# Nanobody design against ribosome modulation factor

Target, ribosome modulation factor: MPRQNGLGWDLESLSRAYRQGYAAGYIGMARDRCPYRGDVVVSAWEAGWEDGAITLAEAHKVERVRIA

Starting nanobody (numbered sequentially along the chain): QVQLVESGGGLVQAGGSLRLSCAASGSSFSTIVSGWYRQAPGKERELVAAILKTGKIDYADSVKGRFTISRDNAKNTVYLQMNSLKPEDTAVYYCNFELPLDIGGRVGFSSYWGKGTPVTVSS

In silico complex, binder last:
């Protein structure tokens, strides 16, 4: 069971996990490369990963529209 | 900047209930995570409840089953329903929002805190 007030569970720590996931998704890293264990912190990292992957996809989309 | 306005604190007898609210100013925005801390005199601030943007929720062991966090994204508001209050719940309660910061093409993040709302639970 993950600790609720431990090393990975304060809001700042969850925000950091999100930010790390965001960076990972933005560079196209595989989702299964999450370095965390524990349901809550993994959820934060994966949420970031999804948002980063979306941002990468949107950047490619904007780049194509500008060229056309 | 975002301003957080807390409300709902006060004096209550043991066994009673309070509902805290934390409203963020401005338009709707996506939070990374939000939640509540508390700090009793002479003690370290502790996380009480957290809610992630995905809806995933986590609680401190000391409040699990008694407190419920919820969120209204349309109102930029996070709530803490506190039931079965005990004298040990006496503290100043602070809300915290972790938000993305718009910094001109760079992804940034910023932490916002309420001023705190005191809760006193008498025996």
């Amino acid at each position: 069971m993950p600790r609720q007030n431990g090393l990975g569970w304060d809001l700042e720590s969850l925000s950091r996990a999100y930010r790390q996931g965001y960076a990972a998704g933005y560079i196209g890293m595989a989702r299964d490369r999450c370095p965390y264990r524990g349901d809550v912190v993994v959820s934060a990292w994966e949420a970031g990963w999804e948002d980063g992957a979306i941002t990468l996809a949107e950047a490619h989309k904007v780049e194509r529209v500008r060229i056309a | 900047q975002v301003q957080l306005v807390e409300s709902g604190g006060g004096l209550v007898q043991a066994g009673g209930s309070l509902r805290l609210s934390c409203a963020a100013s401005g338009s709707s925005f996506s939070t990374i995570v939000s939640g509540w801390y508390r700090q009793a005199p002479g003690k370290e601030r502790e996380l009480v409840a957290a809610i992630l943007k995905t809806g995933k929720i986590d609680y401190a062991d000391s409040v699990k089953g008694r407190f419920t966090i919820s969120r209204d994204n349309a109102k930029n508001t996070v709530y803490l329903q506190m039931n079965s209050l005990k004298p040990e719940d006496t503290a100043v309660y602070y809300c915290n929002f972790e938000l993305p910061l718009d910094i001109g093409g760079r992804v940034g993040f910023s932490s916002y805190w309420g001023k705190g709302t005191p809760v006193t639970v008498s025996s």

All structures and effects described here come from computation, and none has been measured by experiment.

1. With G35T, D58Y and F109Y applied, binding to the target is predicted to fall. In the starting binder, Gly35 (CDR1) grazes target Leu11, Asp58 (CDR2) rests against target Val40, and Phe109 (CDR3) covers target Tyr18 and Arg19. The variant cannot be placed reliably, so its contacts are unknown. The starting design remains the running best.

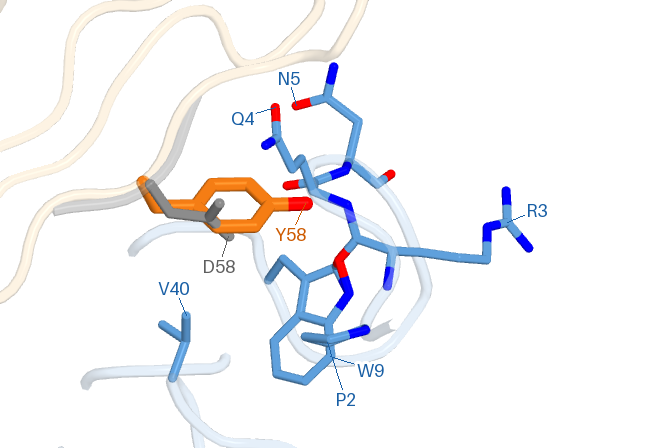
D58Y near target Trp9 and Val40, with the old side chain in gray, the new one in orange and target residues in blue. Throughout, dashed lines are the polar contacts of just the one model drawn; the text counts only contacts that most of the models share.

2. Following G35S and K56R, the modelled complex shows impaired binding. Binder Lys56 in CDR2 forms a salt bridge with target Asp39 and touches target Ser43. Arginine keeps that charge in a larger group, while serine adds a side chain near target Leu11. Either could disturb the fit, but no dependable structure emerges to tell them apart.

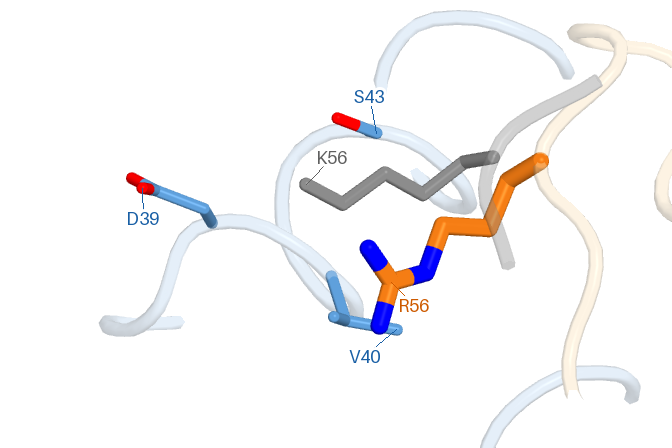
K56R beside target Asp39, Val40 and Ser43.

3. The next swaps are S28T and D58L. This binder is expected to bind more weakly than the running best. Its Ser28 in CDR1 has no lasting target contact. Leucine at position 58 might seem a better partner than aspartate for the hydrophobic target Val40, but the pose is too uncertain to show any such pairing.

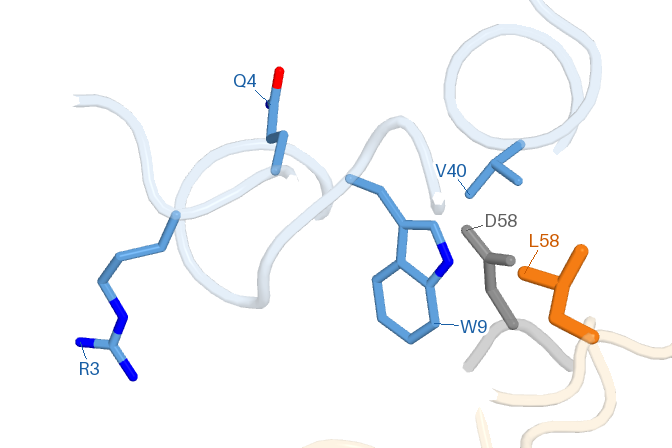
D58L with target Arg3, Gln4, Trp9 and Val40.

4. With D58I and Y59L applied, predicted binding is reduced, and the binder's placement is unclear. Isoleucine puts a branched hydrocarbon where aspartate meets target Val40. Binder Tyr59 in CDR2 makes no consistent contact with the target, so any cost of losing its ring is probably indirect.

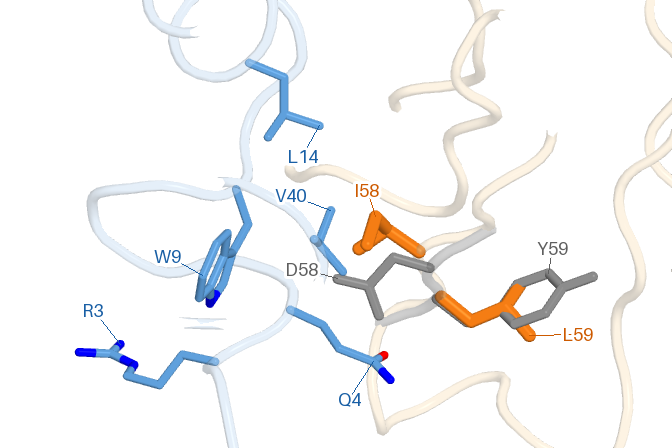
D58I and Y59L with target Trp9, Leu14 and Val40.

5. Following S34L, G35D and D58S, the complex shows poorer computed binding. Binder Ser34 and Gly35 both brush target Leu11, and serine shortens the side chain facing target Val40. A carboxylate at position 35 may be costly so close to a leucine, although there is no trustworthy pose to check this against.

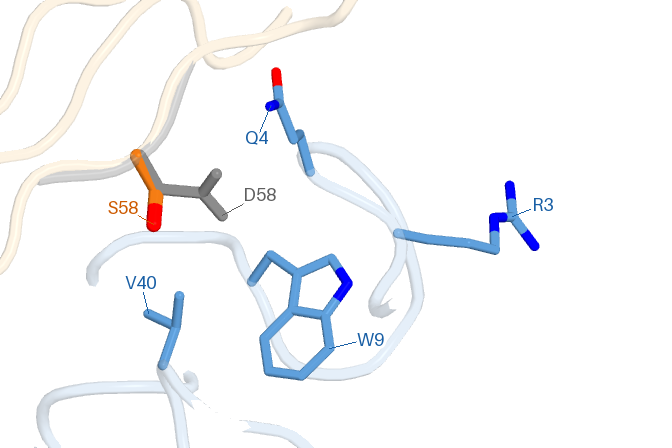
D58S near target Arg3, Gln4, Trp9 and Val40.

6. This step evaluates E98Q, V107P and F109Y, all in CDR3. The binder is predicted to bind far more strongly than the running best. Its Gln98 keeps glutamate's contacts with target Leu11 and Ser15 and adds a hydrogen bond to that serine. A neutral amide is plausibly easier to bury here than a charge. Binder Pro107 lies against target Arg19 and Tyr22, whereas valine has no stable partner. Binder Tyr109 trades target Tyr18 and Arg19 for Glu12, Ser15 and Arg16. The gain cannot be divided among the swaps, and all three are carried forward.

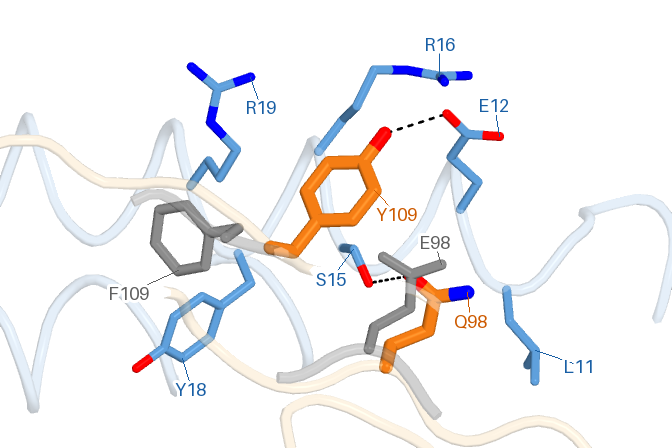
F109Y and E98Q with target Leu11, Glu12, Ser15, Arg16, Tyr18 and Arg19.

7. With I32V, G35S and G108S applied, binding is expected to drop sharply. Valine trims the CDR1 side chain that sits against target Ser15 and Tyr18. The serines replace glycines that skim target Leu11 and Arg19, and may crowd those spots or restrict the backbone. No reliable structure settles the cause.

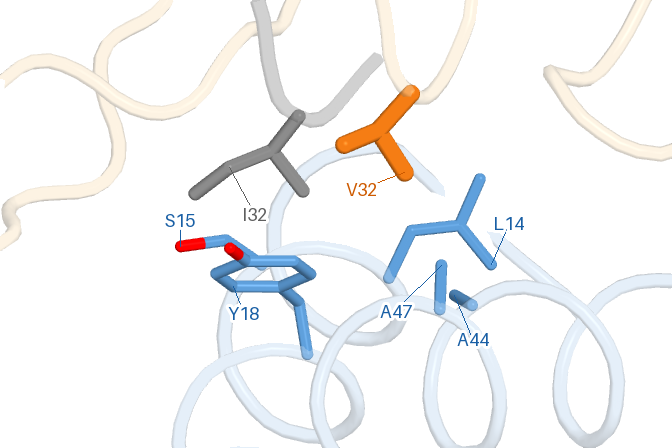
I32V among target Leu14, Ser15 and Tyr18.

8. Following L52P and D58Y, the modelled complex shows severely impaired binding. Binder Tyr58 reaches beyond target Val40 to Trp9 and Leu14, and hydrogen-bonds to the Val40 backbone. However, proline at CDR2 position 52 gives up leucine's hold on target Ser43 and Ala44. The pose shifts, and binder Val33 loses target Leu14. These losses appear to outweigh the tyrosine's added contacts.

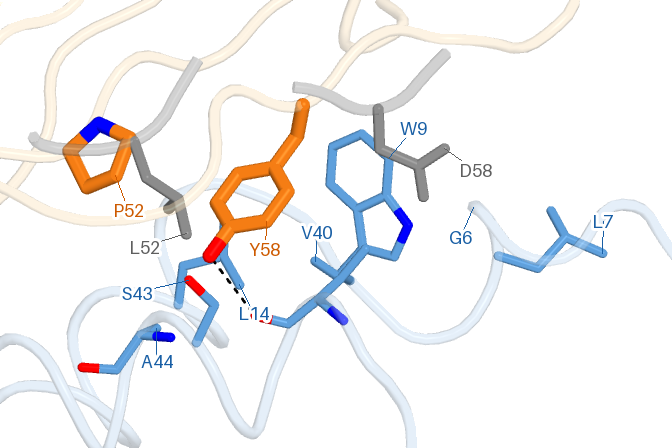
D58Y and L52P with target Trp9, Leu14, Val40, Ser43 and Ala44.

9. Next come S34L, D58E and Y109N. This binder is computed to bind much more weakly than the running best. Asparagine removes the ring lying along target Glu12, Ser15 and Arg16, while the other swaps add bulk near target Leu11 and Val40. Losing the ring is a plausible cause, but the new contacts cannot be established.

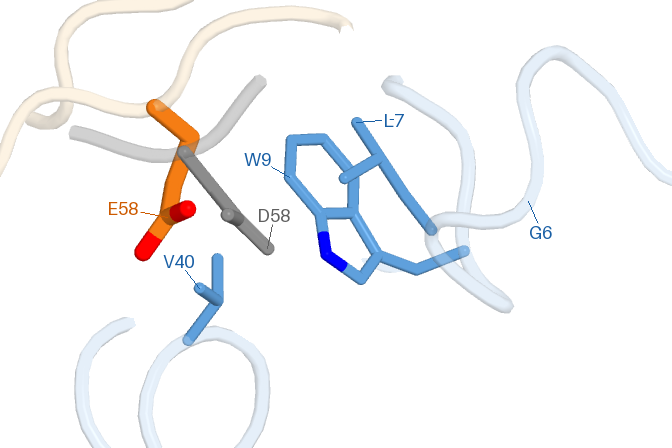
D58E near target Leu7, Trp9 and Val40.

10. With D58I and G108L applied, predicted binding is greatly reduced. Binder Ile58 keeps target Val40 and adds Trp9, while binder Leu108 finds no steady partner. The pose moves, and binder Tyr109 comes away from target Glu12, Ser15 and Arg16. Replacing the neighbouring glycine may reshape CDR3, though the swap at position 58 could also drive the shift.

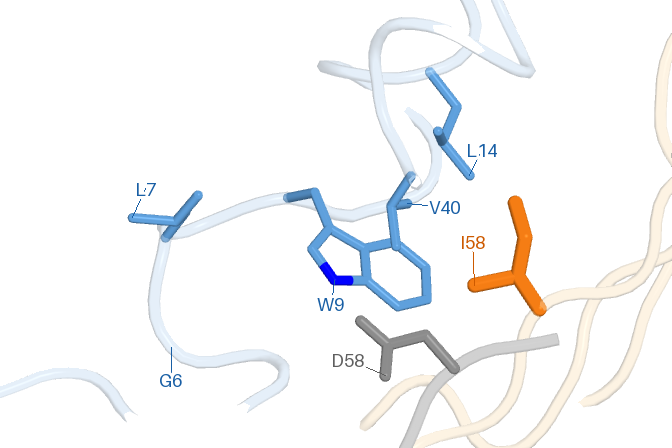
D58I beside target Trp9, Leu14 and Val40.

11. Following S34E and P100R, the complex shows improved binding in the prediction. Binder Pro100 in CDR3 has no persistent contact, but arginine lies against target Tyr18 and Tyr22, hydrogen-bonds to Tyr18 and forms a salt bridge with target Asp51. Its long, cationic side chain suits aromatic rings next to an acid. Binder Glu34, like serine, only grazes target Leu11, so arginine is the likelier contributor, although it is not tested alone. Elsewhere, binder Leu52 gains target Leu14, binder Thr54 hydrogen-bonds to target Ser43, and binder Tyr109 leaves target Glu12, Ser15 and Arg16 for Tyr18. Both swaps join the running best.

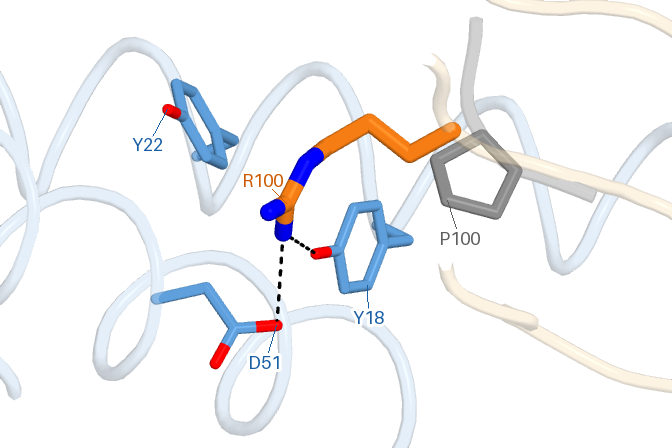
P100R with target Tyr18, Tyr22 and Asp51.

12. This step evaluates K53M, R100Y and G105H. The binder is expected to bind far more weakly than the running best. Its Lys53 (CDR2) and Arg100 each form a salt bridge with target Asp51, and both replacements are neutral. Binder Gly105 has no regular contact. Leaving the target's acid unpaired may explain the loss, but the variant yields no credible pose.

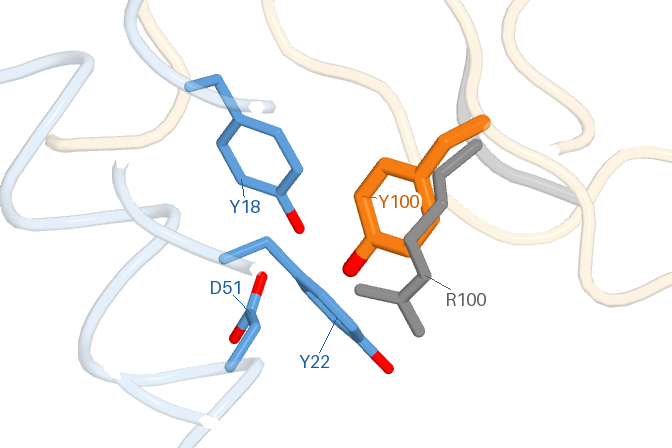
R100Y beside target Tyr18, Tyr22 and Asp51.

13. With T54S, Q98E and Y109F applied, computed binding is much reduced. Binder Ser54 keeps the hydrogen bond to target Ser43, and binder Phe109 still covers target Tyr18 and Arg19. Binder Glu98 loses the hydrogen bond to target Ser15, and binder Lys53 slips off target Ala47. The result fits a preference for glutamine at position 98, but the other swaps may share the cost.

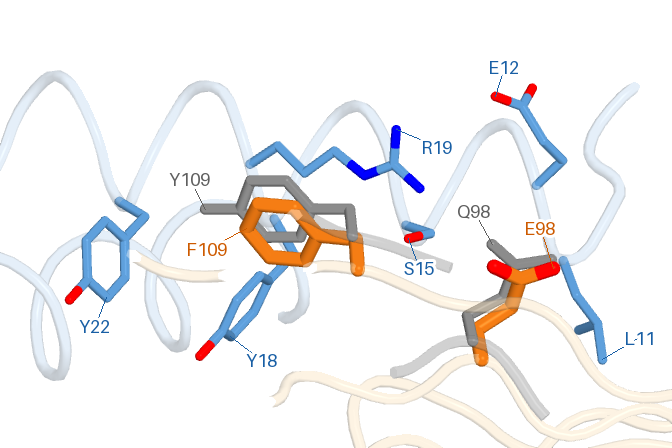
Q98E and Y109F with target Leu11, Ser15, Tyr18 and Arg19.

14. Following I32V, A50V and Y109M, the modelled complex shows greatly impaired binding. Binder Val32 retains target Tyr18 but loses Ser15, and binder Met109 exchanges target Arg19 for Ser15. Valine at CDR2 position 50 meets target Trp9, whereas alanine just brushes target Leu11. Binder Leu47, Leu52 and Arg100 also lose target Asp10, Leu14 and Tyr22, respectively, which suggests a looser fit across the site.

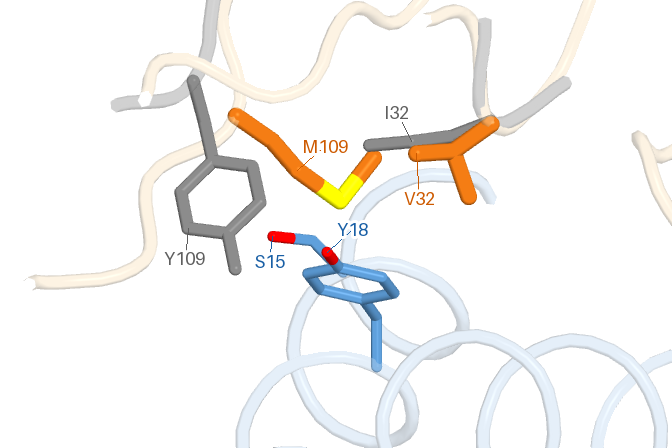
Y109M and I32V beside target Ser15 and Tyr18.

15. The next swaps are G35L, L52F and T54N. This binder is predicted to bind much more weakly than the running best. Its Leu52 already nestles among target Leu14, Val40, Ser43 and Ala44, so a ring may overfill that space. Leucine at position 35 could crowd target Leu11, and asparagine could disturb the hydrogen bond to target Ser43. With the placement uncertain, these remain possibilities.

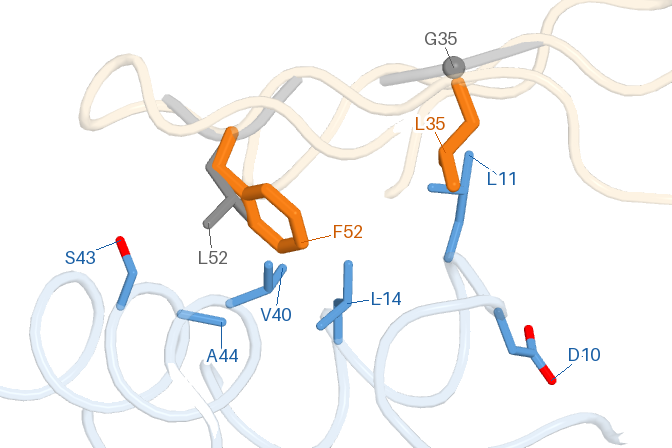
L52F and G35L with target Leu11, Leu14, Val40, Ser43 and Ala44.

16. With G108E and S110G applied, predicted binding is roughly maintained. Neither CDR3 position holds a steady target contact before or after, which probably explains the tolerance. Binder Gln98 picks up target Glu12 without a clear benefit, and the swaps are not carried forward.

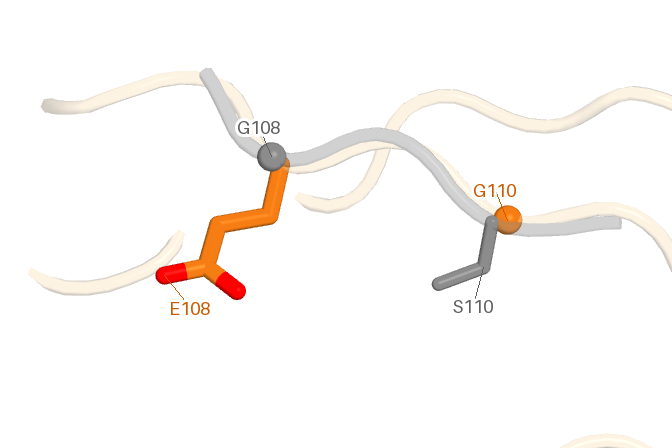
G108E and S110G, with no target residue near enough to draw.

17. Following L52A, D58Y and D102N, the complex shows weaker computed binding and adopts a different pose. Alanine surrenders leucine's packing and only skims target Asp39 and Val40. Binder Tyr58 keeps target Trp9 and Val40, adds Leu7 and hydrogen-bonds to Asp39, while CDR3 position 102 stays unengaged. As in step 8, the tyrosine's contacts seem not to compensate for losing binder Leu52.

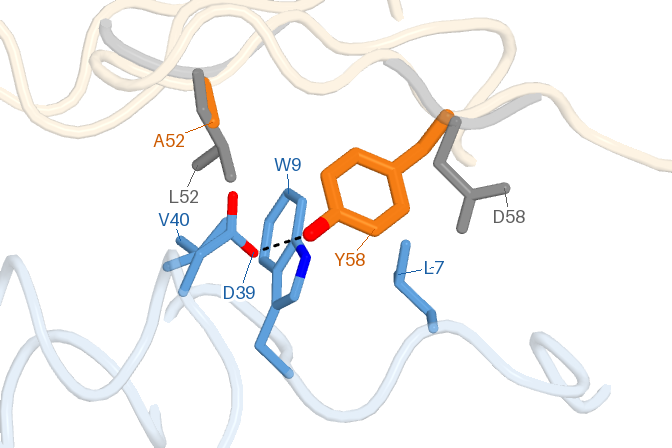
D58Y and L52A with target Leu7, Trp9, Asp39 and Val40.

18. This step evaluates K56F and Y109F. The binder is expected to bind more weakly than the running best. Its Phe56 still touches target Asp39, Val40 and Ser43 but cannot form lysine's salt bridge to Asp39. Binder Phe109 keeps target Tyr18 and Arg19. The lost charge is the most visible explanation, though the missing tyrosine hydroxyl may matter too.

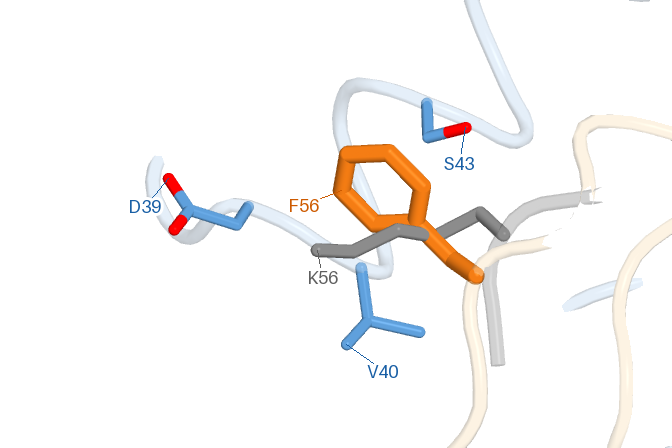
K56F beside target Asp39, Val40 and Ser43.

The best design overall comes from step 11 and carries S34E, E98Q, P100R, V107P and F109Y. It is predicted to bind far better than the start, with moderate confidence in the modelled interface.

Final nanobody: QVQLVESGGGLVQAGGSLRLSCAASGSSFSTIVEGWYRQAPGKERELVAAILKTGKIDYADSVKGRFTISRDNAKNTVYLQMNSLKPEDTAVYYCNFQLRLDIGGRPGYSSYWGKGTPVTVSS

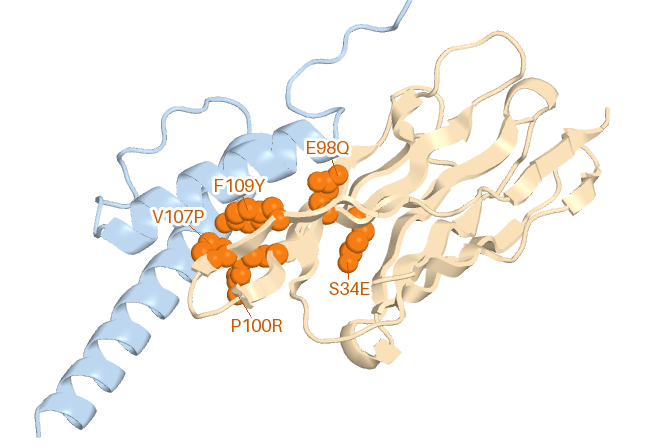
The whole final complex, with the target in pale blue, the binder in pale orange and side chains that differ from the start as orange spheres.

The predictions favor a binder that surrounds target Leu11, here with Val33, Asn96, Gln98 and the framework residues Tyr37 and Leu47. They favor positive side chains facing the target's acids: binder Lys56 for Asp39, and binder Lys53 and Arg100 for Asp51. Along target Tyr18, Arg19 and Tyr22, the preferred cover is binder Ile32, Arg100, Pro107 and an aromatic residue at position 109. Neutral polar groups suit the target's serines, with binder Gln98 bonding to Ser15 and binder Thr54 to Ser43. A medium-sized aliphatic side chain, binder Leu52, fits between target Leu14 and the helix bearing Val40.

The predictions argue against adding a side chain at binder position 35, replacing Leu52, shortening Ile32 or neutralizing the salt bridges. Every variant that replaces binder Asp58 also fares worse, even when the new side chain gains contacts. Because all swaps are tested in combination, these preferences are inferences about each position rather than isolated effects.